The target was a bacterial DUF2262 domain-containing protein.

Target sequence: MTEIVNHPKLGKLKYLESPEQIHCWHGEMEGSDLGFDIILETSKLDQADADFIAQVIQNRKVYEEKALEDMREKMTTEPELFGLSKEDADNISKLEDLPFSCPQFTFYEKKEWAIIFLENEMGIGEPFGISVNYDGDELIGIYDLSDSEEI

Starting minibinder sequence: NERVKRFKRFLDKMEKMLKKVDSELAKEVIELIEEVREMVENGEISDKKTILAYRKLLKRLLKEVYAGGGPILVKSKEAGRIIPFYPGNLQ

The predicted pose of the binder on its target:
């Protein structure tokens, strides 16, 4: 069952059919086919920080660049996270443009959120990709999503 | 070989998702996955270029199977978060 909610700060949100106790809204972003999602364990959308979400989306290019730089640093310190040899990770980390793409934005309660790079040239995390998780501006972690399980 | 291990995991996840779809295309893609898995097990597929080509093909087919569908919700144990996976966003 899909239902539309018109949010005063976030615009049109599609409430998506989801498993029991999981609530997902999908929103659109100007200039992006990928959009964003809000995922909560409550039907109360006010548990998400709409002002924060709007701010991140409005400045999404800045946040995408930050996520790529956080990945660059992680590749140099923990290449095994990416399933790469140290040499391969060093070579990739030196590229002007890292080979990660299709950034999807997912927001949770408060200021917790993630950028998920669905695609990369190395196939890391496939088919689900790599997530860079934040609390506000603070990096929480970078995760290979390949072992994720459908709920 | 880490590349092969990741590709086998990819095949497993693709097949698991496709088995939940009741369509003739999904069934055809599952048959292809099983043939590819056998070639991997037999050592016929292990090189980067061939693996990349099959990944690209299978992602395109998954996108087609899920045309117009909503996300598949998955949970990452390591991230401790639910991730919305949109097959239609695959490249």
């Amino acid at each position: 069952m899909t239902e539309i909610v018109n949010h005063p700060k976030l615009g049109k949100l599609k409430y998506l059919e989801s498993p029991e106790q999981i609530h997902c809204w999908h929103g659109e972003m100007e200039g992006s086919d990928l959009g964003f999602d809000i995922i909560l364990e409550t039907s109360k959308l006010d548990q998400a920080d709409a002002d924060f979400i709007a701010q991140v989306i409005q400045n999404r290019k800045v946040y995408e660049e930050k996520a790529l730089e956080d990945m660059r640093e992680k590749m140099t310190t923990e290449p095994e996270l990416f399933g790469l040899s140290k040499e391969d990770a060093d070579n990739i980390s030196k590229l002007e443009d890292l080979p990660f793409s299709c950034p999807q934005f997912t927001f949770y309660e408060k200021k917790e959120w993630a950028i998920i790079f669905l695609e990369n040239e190395m196939g890391i995390g496939e088919p689900f990709g790599i997530s860079v998780n934040y609390d506000g501006d603070e990096l929480i972690g970078i995760y290979d999503l390949s072992d994720s399980e459908e709920i | 070989n880490e590349r092969v291990k990741r590709f086998k995991r990819f095949l497993d996840k693709m097949e698991k998702m496709l088995k939940k779809v009741d369509s003739e295309l999904a069934k055809e893609v599952i048959e292809l996955i099983e043939e590819v898995r056998e070639m991997v097990e037999n050592g016929e597929i292990s090189d980067k270029k061939t693996i990349l080509a099959y990944r690209k093909l299978l992602k395109r087919l998954l996108k087609e199977v899920y045309a117009g569908g909503g996300p598949i919700l998955v949970k990452s144990k390591e991230a401790g978060r639910i991730i919305p996976f949109y097959p239609g966003n695959l490249q």

However plausible they appear, all structures and binding effects described here were computed, not measured.

## Variant 1

The substitution p.Arg9Asp was predicted to be a neutral change. In the binder's first helix, Arg9 had hydrogen-bonded to target Ser146 and formed a salt bridge with target Asp147. The shorter, negatively charged aspartate kept neither interaction, suggesting that they contributed little. The starting design remained the reference, the best design so far.

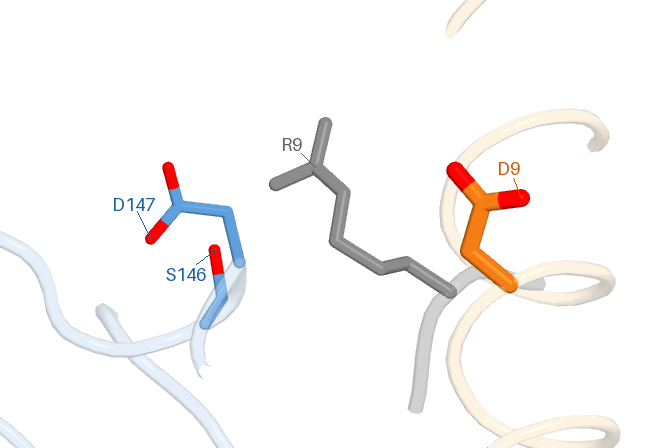
Binder p.Arg9Asp beside target Ser146 and Asp147, with the old side chain in gray, the new one in orange and target residues in blue. Each close-up shows one of several predicted models, with close polar atoms joined by dashes; the text counts only contacts that most of the models share.

## Variant 2

The binder bearing p.Glu2Asn was expected to engage the target about as tightly as the reference did. Glu2, at the start of helix 1, had only grazed target Gly83, and asparagine found no lasting partner. The substitution was not kept.

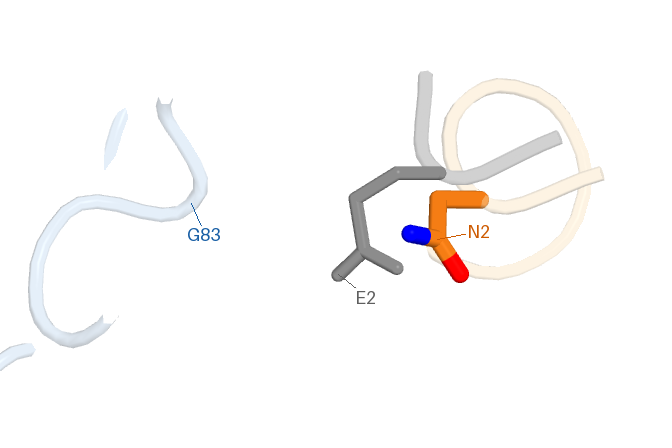
Binder p.Glu2Asn near target Gly83.

## Variant 3

With p.Pro71Leu/p.Lys75Asp/p.Glu78Ser/p.Phe85His, the binder fell far short of the reference in predicted binding and was discarded. Phe85, in strand 2, had rested against target Leu118, Pro127 and Phe128, whereas the smaller, more polar histidine reached only Phe128. In strand 1, Asp75 preserved the backbone hydrogen bond to target Glu149 but brought negative charge to an acidic segment. In the loops, Leu71 still touched target Leu16, and Ser78 gained a hydrogen bond to the backbone of target Asp144. Lost hydrophobic packing and charge repulsion were both plausible causes, although neither was isolated.

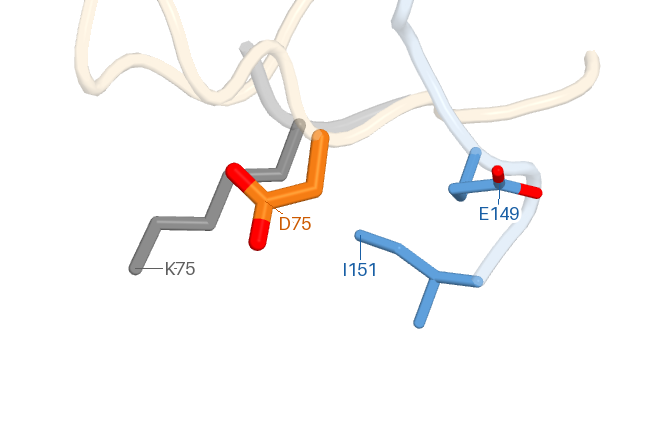
Binder p.Lys75Asp with target Glu149 and Ile151.

## Variant 4

The combination p.Arg6Tyr/p.Lys59Tyr/p.Ser76Gln/p.Asn89Tyr was predicted to give a worse binder and was set aside. Lys59, in helix 3, had formed salt bridges with target Glu119 and Glu126, which an uncharged tyrosine could not replace. The tyrosines at binder positions 6 and 89 also touched the target but gave up hydrogen bonds to its Gly83 and Gln104, respectively. A new hydrogen bond from binder Gln76 to target Asp147 apparently did not offset these losses.

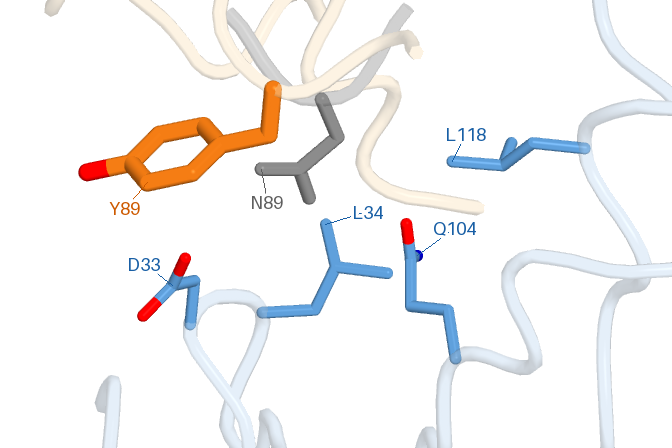
Binder p.Asn89Tyr among target Asp33, Leu34, Gln104 and Leu118.

## Variant 5

The binder bearing p.Lys75Asp/p.Glu78Tyr/p.Ala79Leu/p.Pro84Ala was modelled as binding far less tightly than the reference, and it was rejected. It adopted a different pose. Pro84, in strand 2, had nestled against target Asp37, Ile39 and Thr106, but alanine made no stable contact. Binder position 79 left target Tyr143, and Asp75 abandoned the backbone pairing with target Glu149 to lie against target Tyr108. Because the whole binder had moved, no single substitution could be blamed.

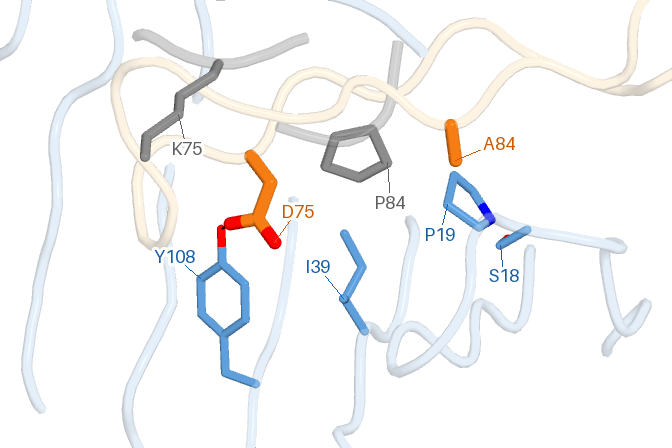
Binder p.Pro84Ala/p.Lys75Asp, with the old binder overlaid on the new pose near target Ser18, Pro19, Ile39 and Tyr108.

## Variant 6

With p.Lys13Gln, the binder was predicted to outperform the reference. Lys13, in helix 1, had formed a salt bridge with target Glu149. Glutamine gave this up but kept the packing against target Pro127 and Phe128 and the hydrogen bond to the backbone of target Ser148, while adding one to that of Ser146. Its neutral amide may have suited the exposed backbone of this target loop. This variant became the reference.

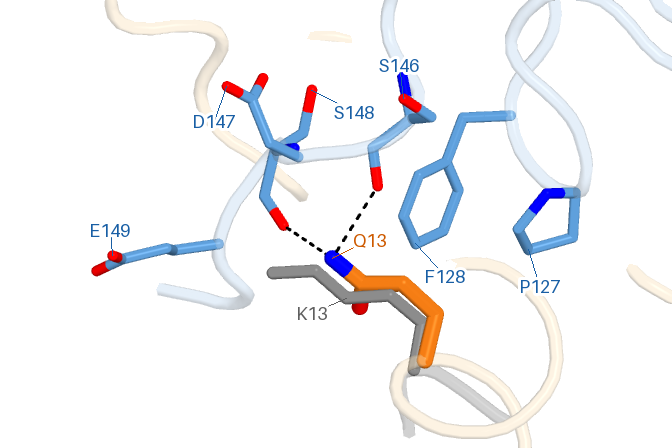
Binder p.Lys13Gln with target Pro127, Phe128 and Ser146 through Glu149.

## Variant 7

Together, p.Arg55Gln/p.Lys59Arg/p.Glu78Asn/p.Pro84Leu were computed to be about neutral and were not retained. In helix 3, Gln55 lost the salt bridge to target Glu126, but Arg59 maintained the charge pairing with target Glu119 and Glu126. Asn78 hydrogen-bonded to target Asp144 and Asp147, while the larger Leu84 left target Thr106 and reached Leu16 and Cys24. Gains and losses may have cancelled, but proline was evidently not essential at binder position 84.

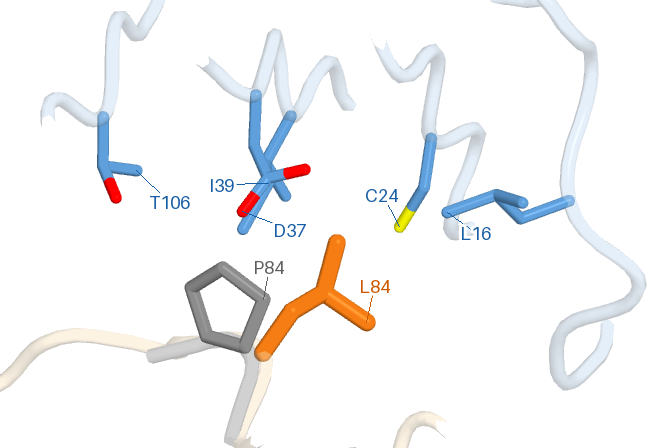
Binder p.Pro84Leu among target Leu16, Cys24, Asp37, Ile39 and Thr106.

## Variant 8

The binder bearing p.Leu73Met was predicted to hold the target about as tightly as the reference did. In strand 1, the flexible methionine exchanged leucine's packing against target Ser18 and Ile151 for contacts with Pro19, Ile22 and Cys24. The backbone hydrogen bond to target Ile151 persisted. The trade appeared even, and the reference stood.

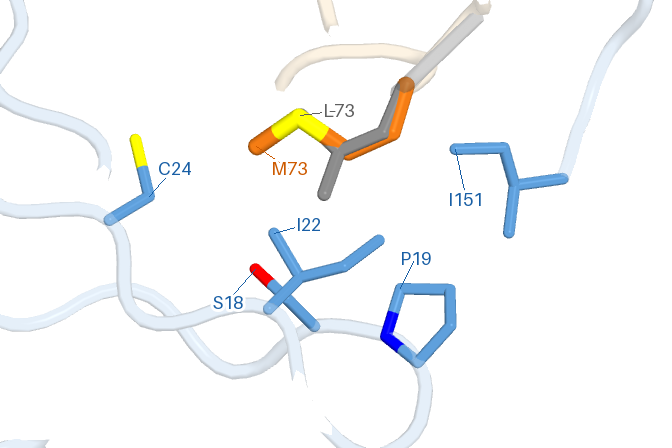
Binder p.Leu73Met with target Ser18, Pro19, Ile22, Cys24 and Ile151.

## Variant 9

When p.Arg55Gln/p.Leu73Met/p.Val74Leu/p.Glu78Ala was assessed, the binder surpassed the reference in predicted binding. Gln55 lay against target Glu126 without the former salt bridge, and Met73 again reached target Pro19, Ile22 and Cys24. Leu74 set a larger hydrophobic group against target Phe128, Ser148 and Glu150. Ala78 stayed in contact with target Tyr143 while removing a negative charge near an acidic surface.

Since p.Leu73Met alone had been neutral, the gain presumably required at least one of the other substitutions, but the contacts did not reveal which. All four were carried into the new reference.

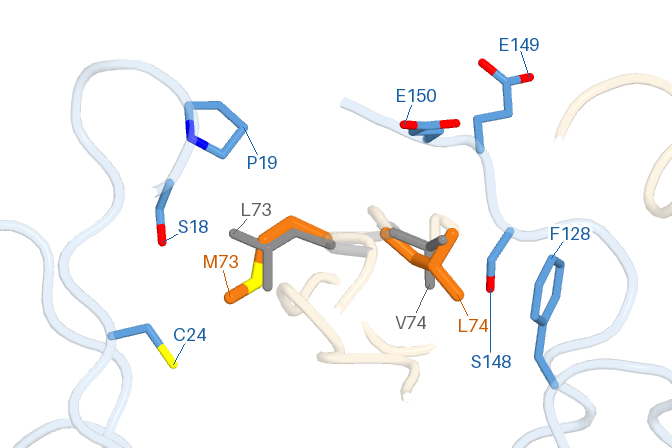
Binder p.Leu73Met/p.Val74Leu with target Ser18, Pro19, Cys24, Phe128 and Ser148 through Glu150.

## Variant 10

The set p.Leu52Tyr/p.Pro71Tyr/p.Leu74Val/p.Asn89Thr was predicted to make little difference and was not adopted. Tyr52, in helix 3, settled against target Glu121 and Gly123, and Tyr71 hydrogen-bonded to the backbone of target Glu17. Thr89, however, lost the hydrogen bond to target Gln104. The restored Val74 covered much the same surface as leucine, so either seemed acceptable in this setting.

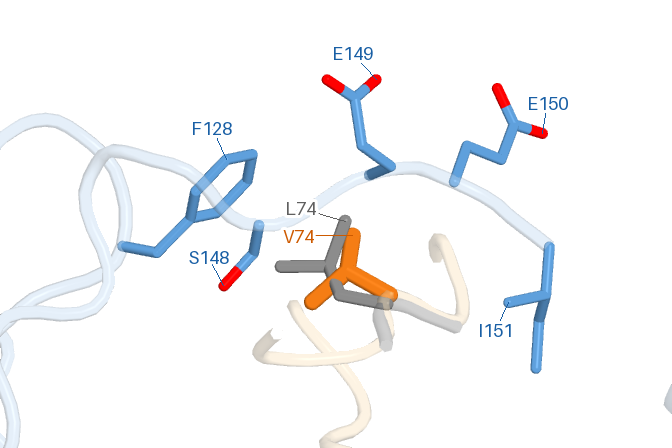
Binder p.Leu74Val beside target Phe128 and Ser148 through Ile151.

## Variant 11

The binder bearing p.Lys59Ile/p.Leu74Trp/p.Lys75Leu/p.Arg81Ile was expected to bind far more weakly than the reference and was dropped. It could not be placed reliably on the target, so only the old contacts offered clues. Isoleucine could not reproduce the salt bridges from binder Lys59 to target Glu119 and Glu126, or from binder Arg81 to target Glu109 and Glu112. Leu75 removed another positive charge from the binder, and Trp74 may have been too bulky for the space beside target Phe128. Their separate effects remained unknown.

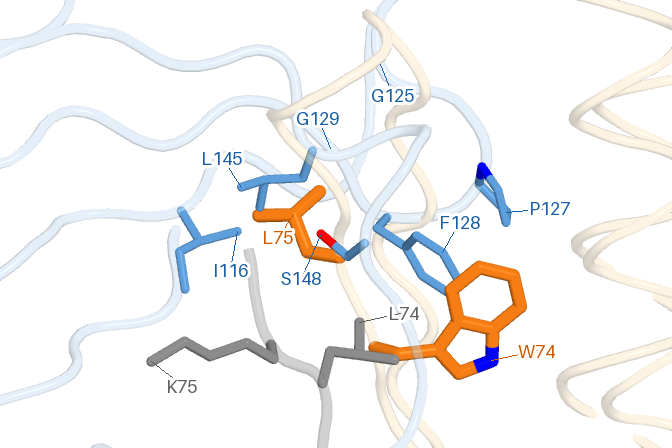
Binder p.Leu74Trp/p.Lys75Leu, overlaid on the reference pose near target Ile116, Pro127, Phe128, Leu145 and Ser148.

## Variant 12

With the reversion p.Gln13Lys, the binder was predicted to perform like the reference. Lysine recovered its salt bridge to target Glu149 and lost the hydrogen bond to the backbone of target Ser146. Glutamine's earlier advantage therefore seemed to depend on the surrounding sequence, in a way the contacts did not explain. The reference kept Gln13.

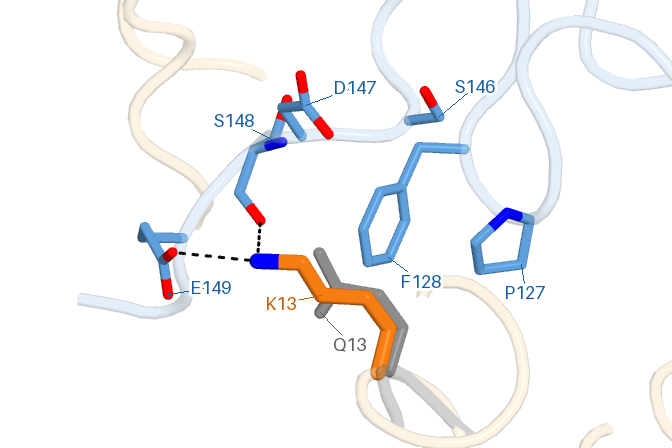
Binder p.Gln13Lys with target Pro127, Phe128 and Ser146 through Glu149.

## Variant 13

The combination p.Arg9Lys/p.Met14Leu/p.Ala78Val/p.Pro84Glu was modelled as a roughly neutral change and was not kept. Binder position 9 stayed peripheral, while Leu14 and Val78 preserved hydrophobic contacts with target Pro127 and Tyr143, respectively. Glu84 lost the backbone hydrogen bond to target Gln104 and lay against target Leu16, Cys24 and Asp37. Placing one acid beside another is usually unfavorable, and the contacts left this tolerance unexplained.

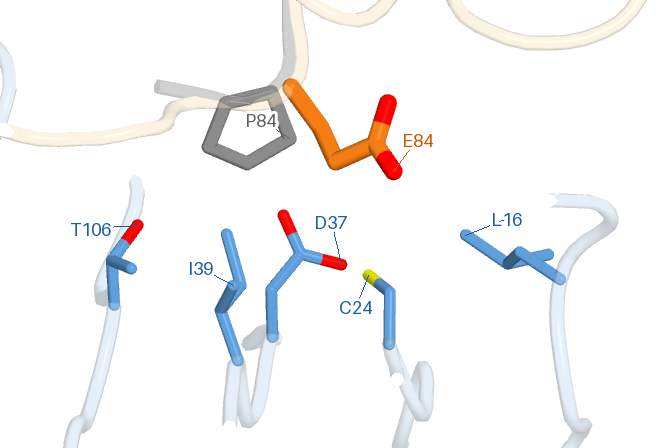
Binder p.Pro84Glu among target Leu16, Cys24, Asp37, Ile39 and Thr106.

## Variant 14

The binder bearing p.Gln91Arg had about the same predicted affinity as the reference. At the binder's C terminus, arginine retained the contacts with target Cys102 and Glu119 and added a salt bridge to Asp33. An ion pair at a mobile chain end may barely repay the cost of ordering and desolvating it. Gln91 was retained.

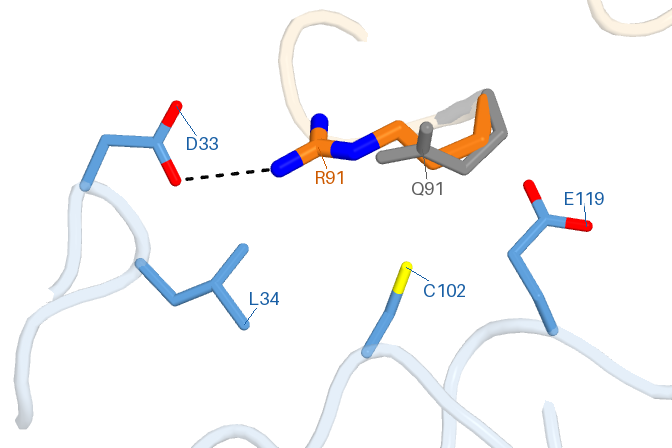
Binder p.Gln91Arg with target Asp33, Leu34, Cys102 and Glu119.

## Variant 15

With p.Leu90Met, the binder roughly matched the reference in computed binding. In the binder's terminal loop, both side chains leaned against target Leu118, suggesting that hydrophobic character mattered more than exact shape. The reference was unchanged.

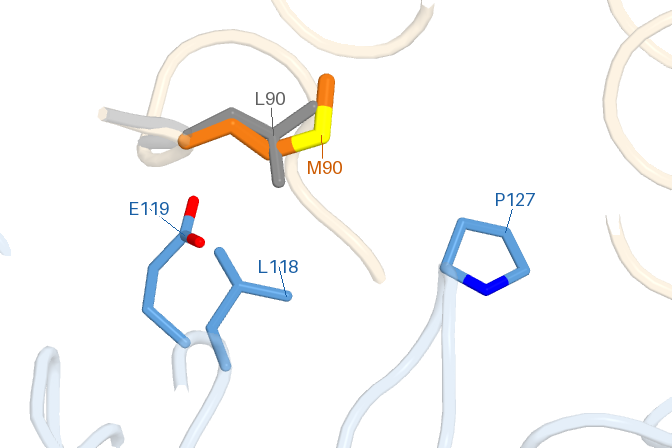
Binder p.Leu90Met near target Leu118, Glu119 and Pro127.

## Variant 16

The substitutions p.Gln13Lys/p.Lys75Ile/p.Lys77Pro/p.Ala79Asn were predicted to be neutral overall and were not adopted. Lys13 again paired with target Glu149, as did binder Lys16. In the loop between the binder's strands, Pro77 met target Asp147 and Asn79 stayed against target Tyr143. Ile75 preserved both the backbone hydrogen bond to target Glu149 and the packing against Ile151, so lysine appeared dispensable there, at least in this combination.

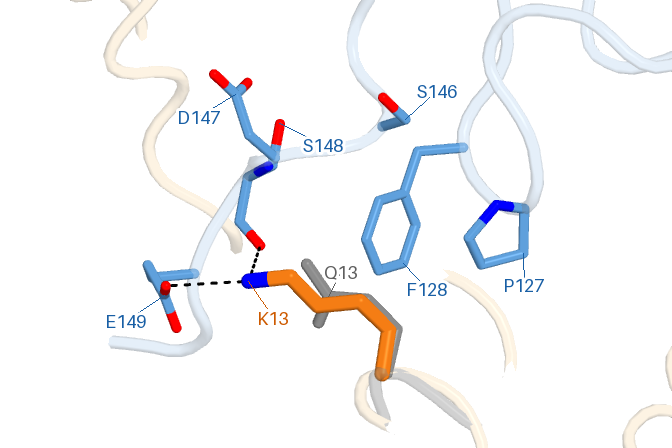
Binder p.Gln13Lys beside target Pro127, Phe128, Ser146, Asp147, Ser148 and Glu149.

## The resulting design

Variant 9 was the best design overall. It carried p.Lys13Gln/p.Arg55Gln/p.Leu73Met/p.Val74Leu/p.Glu78Ala, had a confidently modelled interface and was predicted to bind far better than the starting design.

Final minibinder sequence: NERVKRFKRFLDQMEKMLKKVDSELAKEVIELIEEVREMVENGEISDKKTILAYQKLLKRLLKEVYAGGGPIMLKSKAAGRIIPFYPGNLQ

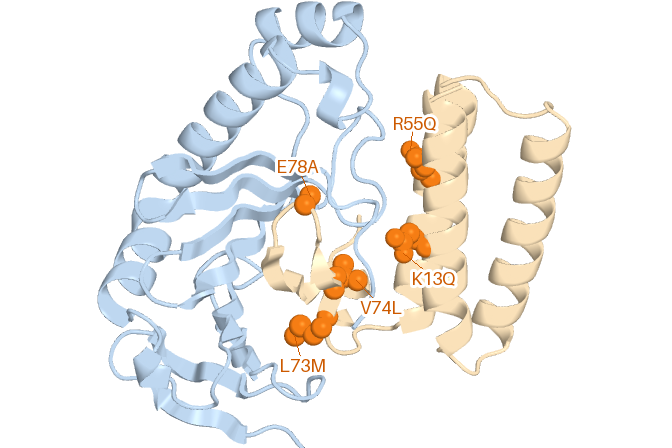
The final complex, with the target in pale blue, the binder in pale orange and side chains that differ from the start as orange spheres.

The predictions favored a binder that paired its backbone at positions 73 and 75 with target Ile151 and Glu149 and covered the nearby surface with hydrophobic side chains, as Met73, Leu74, Ile82 and Ile83 did. The patch around target Pro127 and Phe128 was met by the binder's aromatic Phe10 and Phe85, together with Met14, Met17 and Gln13. Positive side chains at binder positions 59 and 81 complemented target glutamates, while binder Tyr86 and Asn89 supplied hydrogen bonds.

The predictions argued against aspartate at binder position 75, histidine at 85, very bulky residues at 74 and loss of charge at 59 or 81, although each was seen only alongside other substitutions. Position 84 accepted leucine or glutamate in combination, whereas alanine appeared only in a variant that lost the original pose. Adding or removing peripheral salt bridges made little predicted difference.